What does a binder do with a tryptophan that sits in a loop, its broad, greasy ring available for contact? That is the first thing to ask of this target, Uroporphyrin-III C-methyltransferase (the sequence may be one domain of it). The binder is a minibinder of 70 residues. Every structure, contact and binding effect described here is computed, not measured.

Target sequence: MVISLKRIYEEPDVNDGYRILVDRLWPRGLSKEKAKVDEWMKEVAPSNSLRKAFHSGDLSWEDFEKQYIEELENQHDTLRALVIRAKSEKVTLLYSSKNNEQNNATVLKEYVERMSMK

Starting binder sequence: SAALAELAAAGAEDGPPSAEQEKAFEEALSVYLNFPREDFLDYLEEYKDYYEKLFPRSKRYRLLLRRARQ

Modelled complex:
């Protein structure tokens, strides 16, 4: 199973495989044609309230991560479909954050990888 | 949708953004057509500074922001 992470503002590459946007918000300034997103899986993005709380500075990264994992537990059917796809072809999760280590896509990738080990 | 019609009407008085910038903004609006209105409002508020710099004279953008905050 291959799940890669890539910032959506980087150039699309054929080696990205199936390209999934996992942010709540569409990336500013980017057309659908240029983004080349195969699927906007908005339902697995952090909720608007969680996103706002983190961006306003009201939550630490650790609290955001914990709460986001709790939200993912309610998306089991969608995440199972993601696991199935990732087992048959490369998947790249797309995100817009400038922090490439502490963002929702990093949490989601780890969650899906743990889910697939069952 | 009513939001897209209002955008078209309001923009008649402003100078044009680049075609690429306008396309990207309109496509961002279209991706939100099937989501709750508050998602679109959150998008506009999150990127307020970016779009105000891009469309400094756009009545269309300012009208849309004001209505979004009602």
């Amino acid at each position: 199973m291959v799940i890669s992470l890539k910032r959506i503002y980087e150039e699309p590459d054929v080696n990205d495989g199936y390209r999934i946007l996992v942010d709540r918000l569409w990336p500013r300034g980017l057309s659908k044609e240029k983004a080349k997103v195969d699927e906007w899986m908005k339902e697995v993005a952090p909720s608007n309230s969680l996103r706002k709380a983190f961006h306003s500075g009201d939550l630490s990264w650790e609290d955001f991560e914990k709460q986001y994992i709790e939200e993912l537990e309610n998306q089991h059917d969608t995440l199972r479909a993601l696991v199935i796809r990732a087992k048959s072809e490369k998947v790249t999760l797309l995100y817009s954050s400038k922090n490439n280590e502490q963002n929702n896509a990093t949490v989601l990738k780890e969650y899906v990888e743990r889910m697939s080990m069952k | 949708s009513a939001a897209l019609a209002e955008l078209a009407a309001a923009g008649a008085e402003d100078g044009p953004p680049s075609a690429e910038q306008e396309k990207a903004f309109e496509e961002a609006l279209s991706v939100y057509l099937n989501f709750p209105r508050e998602d679109f409002l959150d998008y506009l508020e999150e990127y307020k500074d970016y779009y105000e710099k891009l469309f400094p004279r756009s009545k269309r953008y300012r009208l849309l922001l004001r209505r979004a905050r009602q």

The tryptophan is W26. Around it, the target's loop runs from R24 to S31, with W40 in another loop. Helical residues K32, K42, N48, R51 and K52 complete the site, so much of it is positively charged.

How does the starting binder meet this surface? Two helices do most of the work. On helix 2, the binder's A24 and E27 lie against the G29 to K32 stretch, while V31 and Y32 reach W26 and W40. On helix 3, D39 and E46 pair with the target's K42 and R51, and Y43, Y47 and Y50 cover the loop from L25 to G29. Between the helices, F35 packs against W40 and K42. Each variant below is built on the current lead, which at first is this starting design.

## Variant 1: Y32I and Y50L

Q: What is the impact of Y32I and Y50L on the binding strength of this binder? In helix 2, Y32 packs against the target's W26 and W40 and hydrogen-bonds to the backbone of W26. In helix 3, Y50 packs on R28 and G29.

A: Binding strength is predicted to decrease, so the starting design remains the current lead. The model finds no reliable placement for the variant, and new contacts can't be read. Both mutations remove an aromatic ring and a hydroxyl, which probably costs packing and polar contact, but the pair doesn't show which loss matters more.

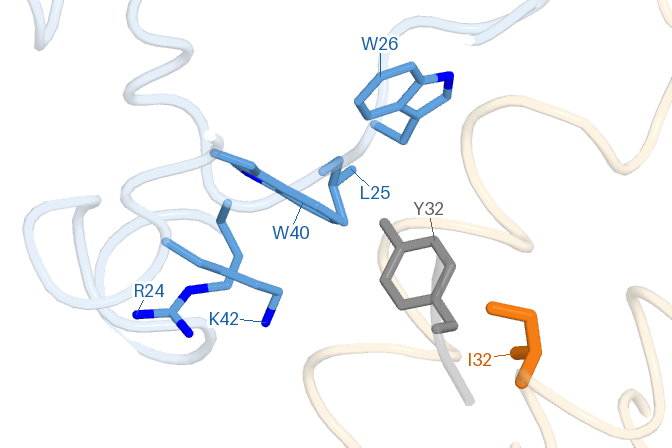
Y32I laid onto the earlier design's pose, with the old side chain gray, the new one orange and the target's R24, L25, W26, W40 and K42 blue. Here and below, any dashes link polar atoms that lie close in one sampled model; a bond that most other predictions lack is treated as absent in the text.

## Variant 2: E26R and E27S

Q: We are deciding which designs to keep, so should the variant with E26R and E27S bind the target worse than the current lead? Both residues are in helix 2. E26 has no steady contact with the target, while E27 packs on S31 and K32.

A: No, it is predicted to bind far better, and it becomes the current lead. S27 still packs on S31 and K32 and now hydrogen-bonds to the backbone of K32. Nearby, the binder's S30 gains a hydrogen bond to K32. R26 still touches nothing steadily. A short polar side chain seems to suit position 27, though the two mutations arrive together and the credit can't be divided.

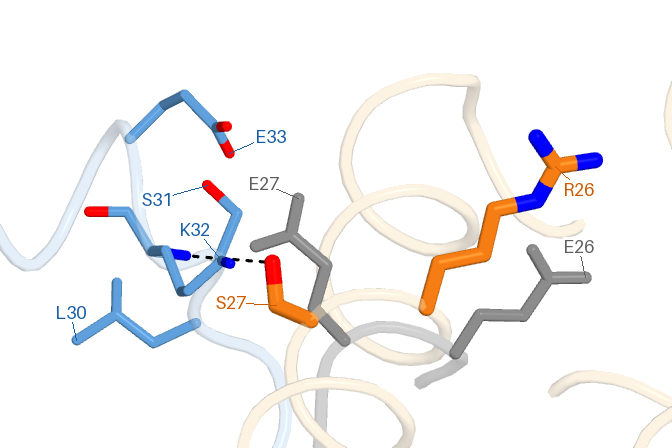
E27S and E26R beside the target's L30, S31, K32 and E33.

## Variant 3: S27Y

Q: Is binding to the target preserved, improved or reduced following S27Y? The serine packs on S31 and K32 and hydrogen-bonds to the backbone of K32.

A: Reduced, by a large predicted margin, and the current lead stays. Y27 packs on G29, L30 and S31, and the whole pose shifts. The binder's N34 and F35 gain contacts with K32, and F35 also reaches W26, while E20 loses K34 and A24 loses G29 and L30. So extra contacts don't guarantee a better prediction. The likely trouble is size: tyrosine is much bulkier than serine.

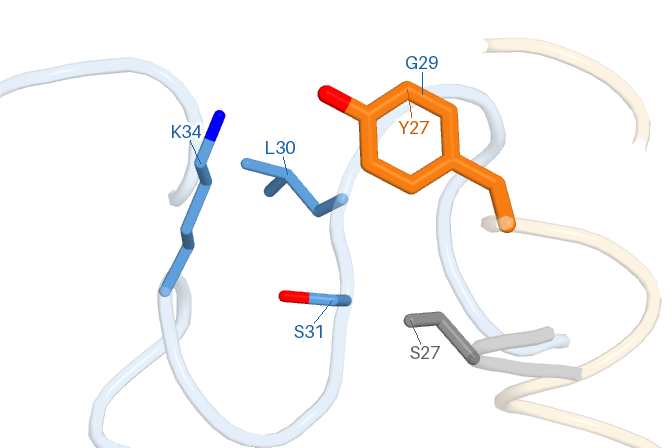
S27Y, with the old binder laid onto the new pose, near the target's G29, L30, S31 and K34.

## Variant 4: K23Q and A24R

Q: What is the impact of K23Q and A24R on binding strength? Both positions are in helix 2. K23 packs on the target's S31, and A24 packs on G29, L30 and S31.

A: Predicted binding strength decreases sharply, and the current lead is unchanged. No trustworthy pose emerges, so the fate of the contacts is unknown. Arginine is far larger than alanine and carries a charge, which may be hard to fit where a small side chain was packed. K23Q came along too, so A24R can't be blamed alone.

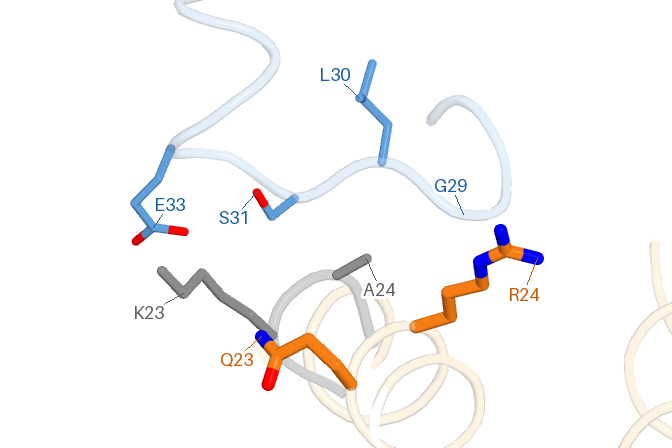
A24R and K23Q near the target's G29, L30, S31 and E33.

## Variant 5: K23Q and D39E

Q: Would we expect the variant with K23Q and D39E to bind worse than the current lead? K23 packs on S31. D39, in helix 3, forms a salt bridge with the target's K42.

A: Yes, worse than the current lead, according to the prediction, so the lead stays. E39 keeps the salt bridge with K42, as its negative charge allows. Q23 makes only marginal contact with S31. Elsewhere, E20 loses its packing on K34, and A24 loses G29 and L30. The contacts don't settle which mutation is responsible, but the missing charge at position 23 is one candidate.

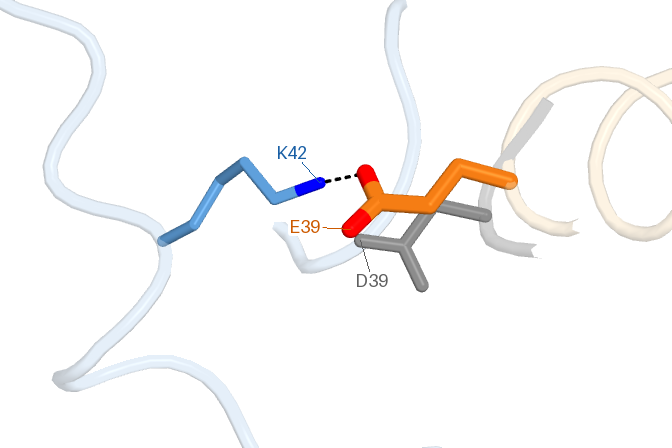
D39E facing the target's K42.

## Variant 6: D39K and Y50F

Q: Is binding preserved, improved or reduced following D39K and Y50F? D39 forms its salt bridge with K42, and Y50 packs on R28 and G29.

A: Reduced, with a large predicted loss, and the variant isn't carried forward. The model can't place it with confidence. Lysine at position 39 would bring a positive charge towards the target's K42, where like charges repel, and that probably hurts. Y50F also removes a hydroxyl, and this pair can't separate the two effects.

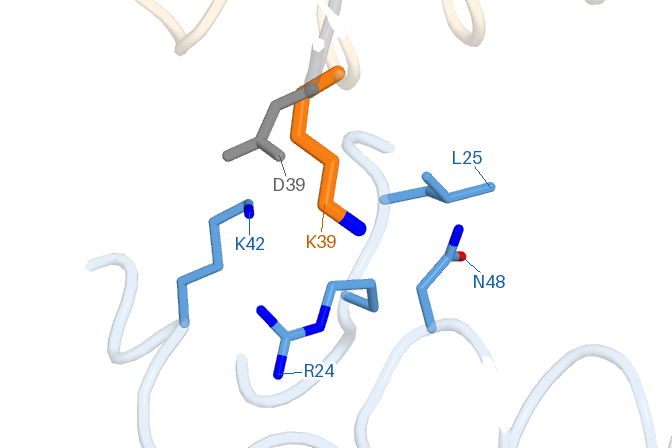
D39K laid onto the earlier design's pose, near the target's R24, L25, K42 and N48.

## Variant 7: A24S and Y47V

Q: What do A24S and Y47V do to binding strength? A24 packs on G29, L30 and S31 from helix 2. Y47 packs on L25 and R28 from helix 3.

A: Binding strength is predicted to fall by a wide margin, and the current lead holds. With no dependable pose, new contacts can't be described. A24S is a small change, whereas Y47V removes a large aromatic side chain, so lost packing at 47 is the more obvious suspect. That remains a guess, since the mutations were made together.

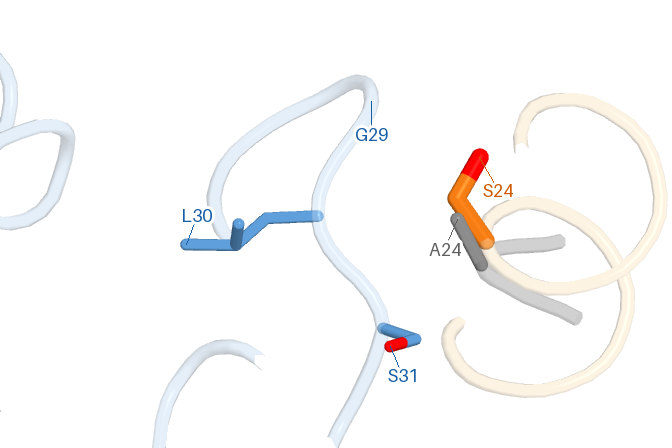
A24S near the target's G29, L30 and S31.

## Variant 8: E46D and Y47L

Q: Should we expect weaker binding than the current lead from E46D and Y47L? E46 packs on L25 and forms a salt bridge with the target's R51. Its neighbor Y47 packs on L25 and R28.

A: Yes, much weaker in the prediction, and the lead is kept. Again there is no pose to rely on. Aspartate has the same charge as glutamate but is shorter, so it may reach R51 less well, and leucine lacks tyrosine's ring and hydroxyl. Either change could contribute.

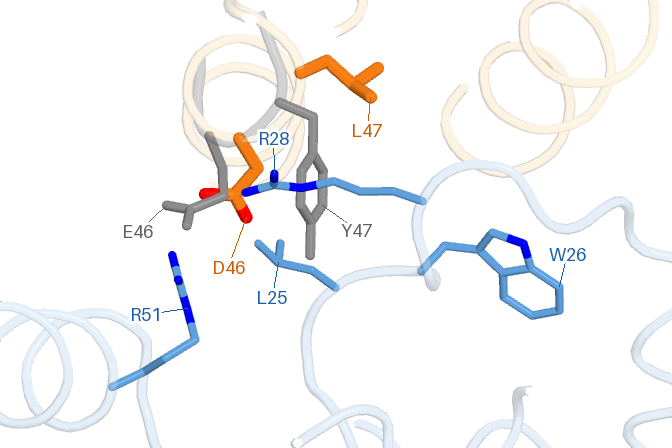
E46D and Y47L near the target's L25, W26, R28 and R51.

## Variant 9: A19P

Q: Is binding preserved, improved or reduced following A19P? This helix 2 residue has no steady contact with the target.

A: Improved, by a plain predicted margin, and this variant becomes the current lead. P19 doesn't touch the target either, but the pose shifts. S27 now packs on G29 and L30 and hydrogen-bonds to the backbone of G29. In exchange, E20 loses K34, and A24 loses G29 and L30. Proline stiffens a backbone, which may favor the shifted pose, though the contacts alone don't prove it.

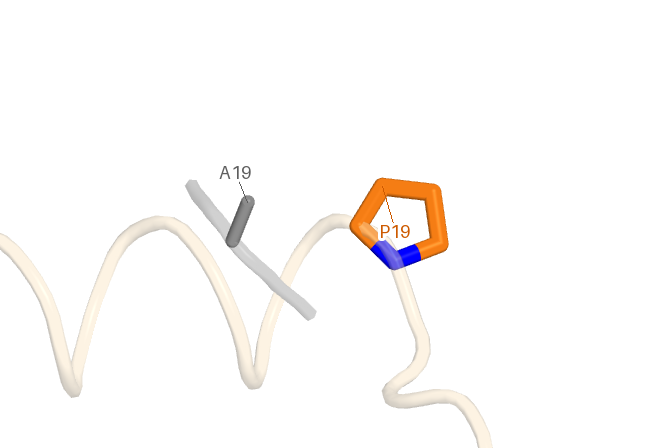
A19P, with the old binder laid onto the new pose; no target residue is close enough to be drawn.

## Variant 10: D42G and Y47H

Q: What is the impact of D42G and Y47H on binding strength? Both are in helix 3. In the current lead, D42 forms a salt bridge with the target's R24, and Y47 packs on R28.

A: Predicted binding strength decreases, so the lead stays. H47 still packs on R28 and hydrogen-bonds to the backbones of W26 and R28. G42 is left with a faint contact to L25. Glycine has no side chain to pair with R24, so position 42 looks the likelier source of the loss, though the test is a joint one.

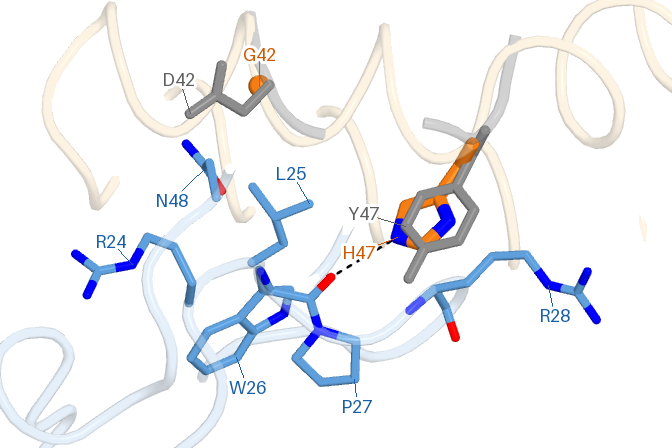
Y47H and D42G near the target's R24, L25, W26, P27, R28 and N48.

## Variant 11: S27A and D42L

Q: Would the variant with S27A and D42L be a weaker binder than the current lead? S27 packs on G29 and L30 and hydrogen-bonds to their backbones. D42 holds its salt bridge with the target's R24.

A: No, it is predicted to bind better, and it becomes the current lead. A27 keeps the packing on G29 and L30 but loses the hydrogen bonds. L42 gives up the salt bridge and packs on R24, L25 and N48. Close by, E46 gains packing on R51 and a salt bridge with K52, and Y47 gains packing on L25. Leucine's greasy side chain probably suits L25, but the gain belongs to the pair.

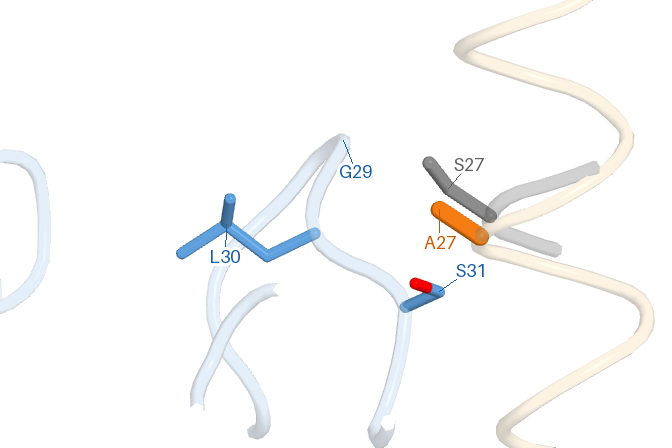
S27A near the target's G29, L30 and S31.

## Variant 12: E38M and L42P

Q: Is binding preserved, improved or reduced following E38M and L42P? E38 just grazes the target's R24. L42 packs on R24, L25 and N48.

A: Reduced, and by a large predicted amount, so the current lead remains. The new pose is too uncertain to read. Proline tends to disrupt a helix, and position 42 lies in helix 3 among residues that make many contacts, so L42P is a reasonable suspect. E38M also removes a negative charge near R24, and its share is unknown.

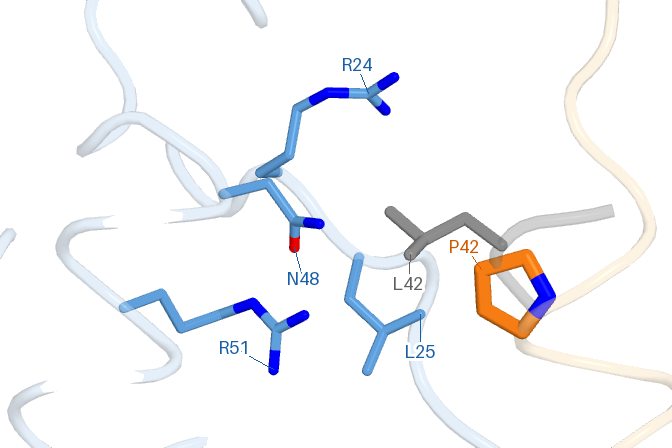
L42P laid onto the earlier design's pose, near the target's R24, L25, N48 and R51.

## Variant 13: L42Y and Y50R

Q: How do L42Y and Y50R affect binding strength? L42 packs on R24, L25 and N48, while Y50 packs on the target's R28.

A: Binding strength is predicted to drop sharply, and neither mutation is carried forward. No firm pose is available. Y50R would set a positive charge near R28, also positive, and lose an aromatic ring. Tyrosine at 42 is bulkier than leucine and may fit poorly, but the pair leaves the blame shared.

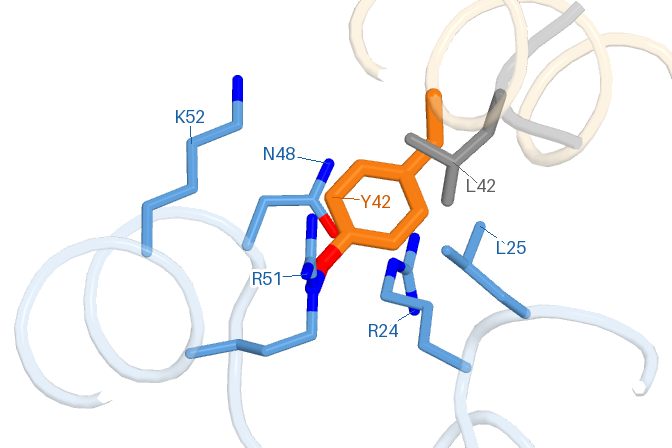
L42Y near the target's R24, L25, N48, R51 and K52.

## Variant 14: Y50F

Q: Should Y50F alone bind the target worse than the current lead? The tyrosine packs on R28, and phenylalanine differs from it only by lacking the hydroxyl.

A: Yes, far worse in the prediction, so Y50 stays. F50 still packs on R28. The visible losses are at its neighbors: Y43 loses its hydrogen bond to the backbone of G29, and Y47 loses both its packing on L25 and its hydrogen bond to the backbone of W26. The hydroxyl appears to matter, perhaps by helping keep this cluster in order.

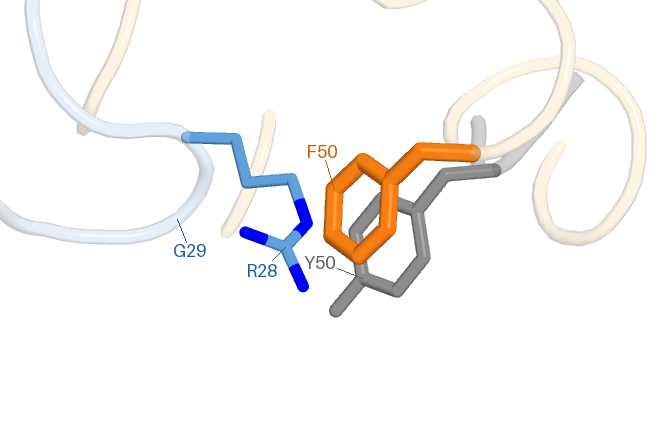
Y50F near the target's R28 and G29.

## Variant 15: Y47H

Q: Is binding preserved, improved or reduced following Y47H alone? In the current lead, Y47 packs on L25, P27 and R28 and hydrogen-bonds to the backbones of W26 and R28.

A: Preserved: the prediction is about the same, and the current lead stays as it was. H47 keeps its packing on L25 and R28 and its hydrogen bond to the backbone of W26, but loses P27 and the bond to R28. Histidine is also aromatic and polar, which likely explains why it can stand in.

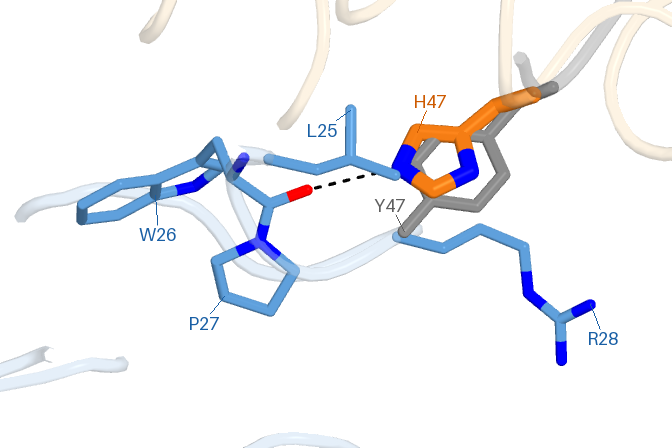
Y47H near the target's L25, W26, P27 and R28.

## Variant 16: V31M

Q: What is the impact of V31M on binding strength? The valine, in helix 2, packs on W26.

A: Binding strength is predicted to be essentially unaffected, and the current lead is retained. M31 packs on W26 and also reaches W40. Both side chains are greasy, so either probably suits a tryptophan surface; the extra contact brings no clear predicted gain.

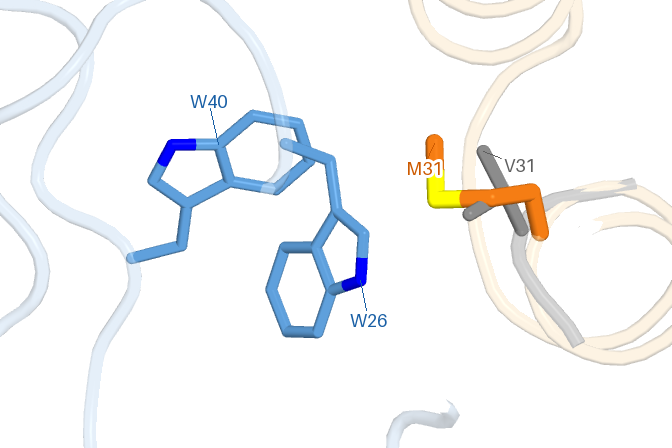
V31M near the target's W26 and W40.

## Variant 17: A27I

Q: If A27I is the only change, should the variant bind worse than the current lead? A27 packs on G29 and L30.

A: Yes, far worse by prediction, and alanine stays. I27 packs on G29, L30 and S31, and the binder's S30 gains a hydrogen bond to E33. Yet Y43 loses its hydrogen bond to the backbone of G29. The added bulk at 27 probably disturbs the fit, despite the extra contact.

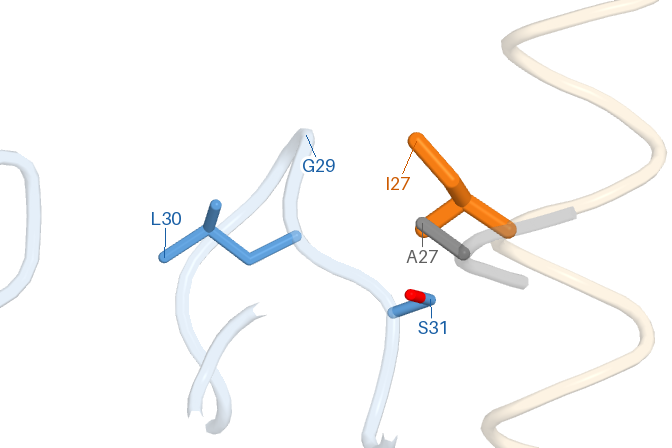
A27I near the target's G29, L30 and S31.

## Variant 18: A27L and P36A

Q: Is binding preserved, improved or reduced following A27L and P36A? A27 packs on G29 and L30, while P36, in the loop between the helices, has no steady contact with the target.

A: Reduced, again by a large predicted margin, and the lead is unchanged. L27 adds S31 to its packing, and A36 touches nothing steadily. S30 loses its packing on S31 and its hydrogen bond to the backbone of K32, and L42 loses L25. Bulk at 27 is a likely cause, but P36A may contribute.

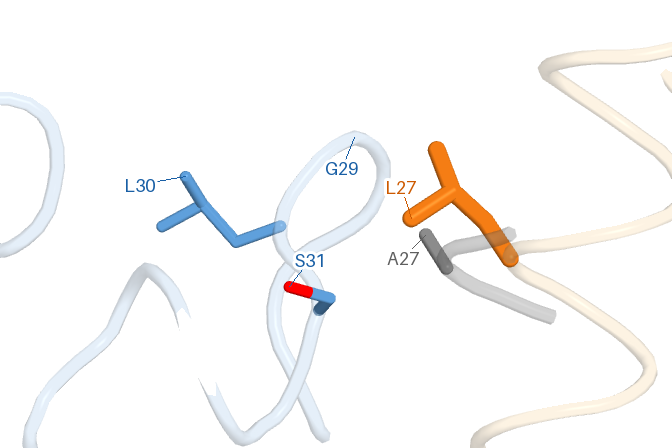
A27L near the target's G29, L30 and S31.

## The final design

The best design overall is the one from variant 11. It carries A19P, E26R, E27A and D42L relative to the start, and is predicted to bind far better than the starting design.

Final binder sequence: SAALAELAAAGAEDGPPSPEQEKAFRAALSVYLNFPREDFLLYLEEYKDYYEKLFPRSKRYRLLLRRARQ

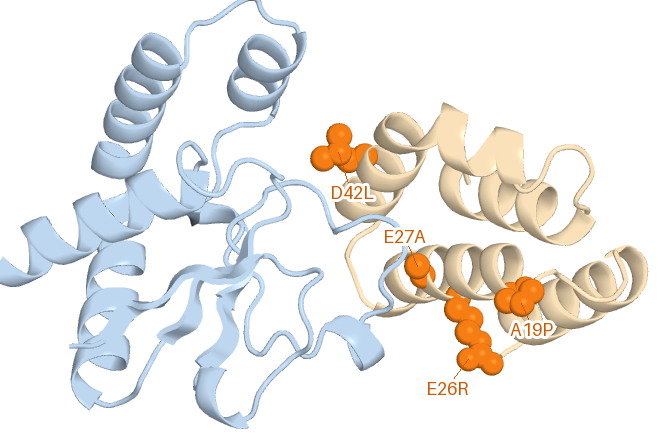
The whole final complex, target pale blue and binder pale orange, with the side chains that differ from the start shown as orange spheres.

## What this target wants from a binder

Where should a designer look first? The predictions favor a small side chain at position 27, against the target's G29 and L30. Serine and alanine both appear in improved designs, though each arrived with a partner. Tyrosine and isoleucine alone are predicted to be far worse, and leucine fails in a pair.

Helix 3 carries much of the rest. Position 50 favors tyrosine, and even the loss of its hydroxyl is costly. Position 47 favors an aromatic, polar side chain: tyrosine and histidine score alike on their own, while valine and leucine appear only in losing pairs. Leucine at 42 packs on R24, L25 and N48; glycine, proline and tyrosine there all sit in losing pairs, so their individual costs remain uncertain.

The target's positive patch favors acids. In the final design, D39 pairs with R24 and K42, and E46 with R51 and K52. Placing a positive charge at 39 looks unwise, though that test included the harmful Y50F. On W26, a greasy residue at 31 is enough, valine or methionine, with F35 and Y43 packing there too.

Keeping K23 and A24 is the cautious choice, since their replacements were tried only in losing pairs. And A19P is a reminder that a residue far from the target can still improve the predicted fit.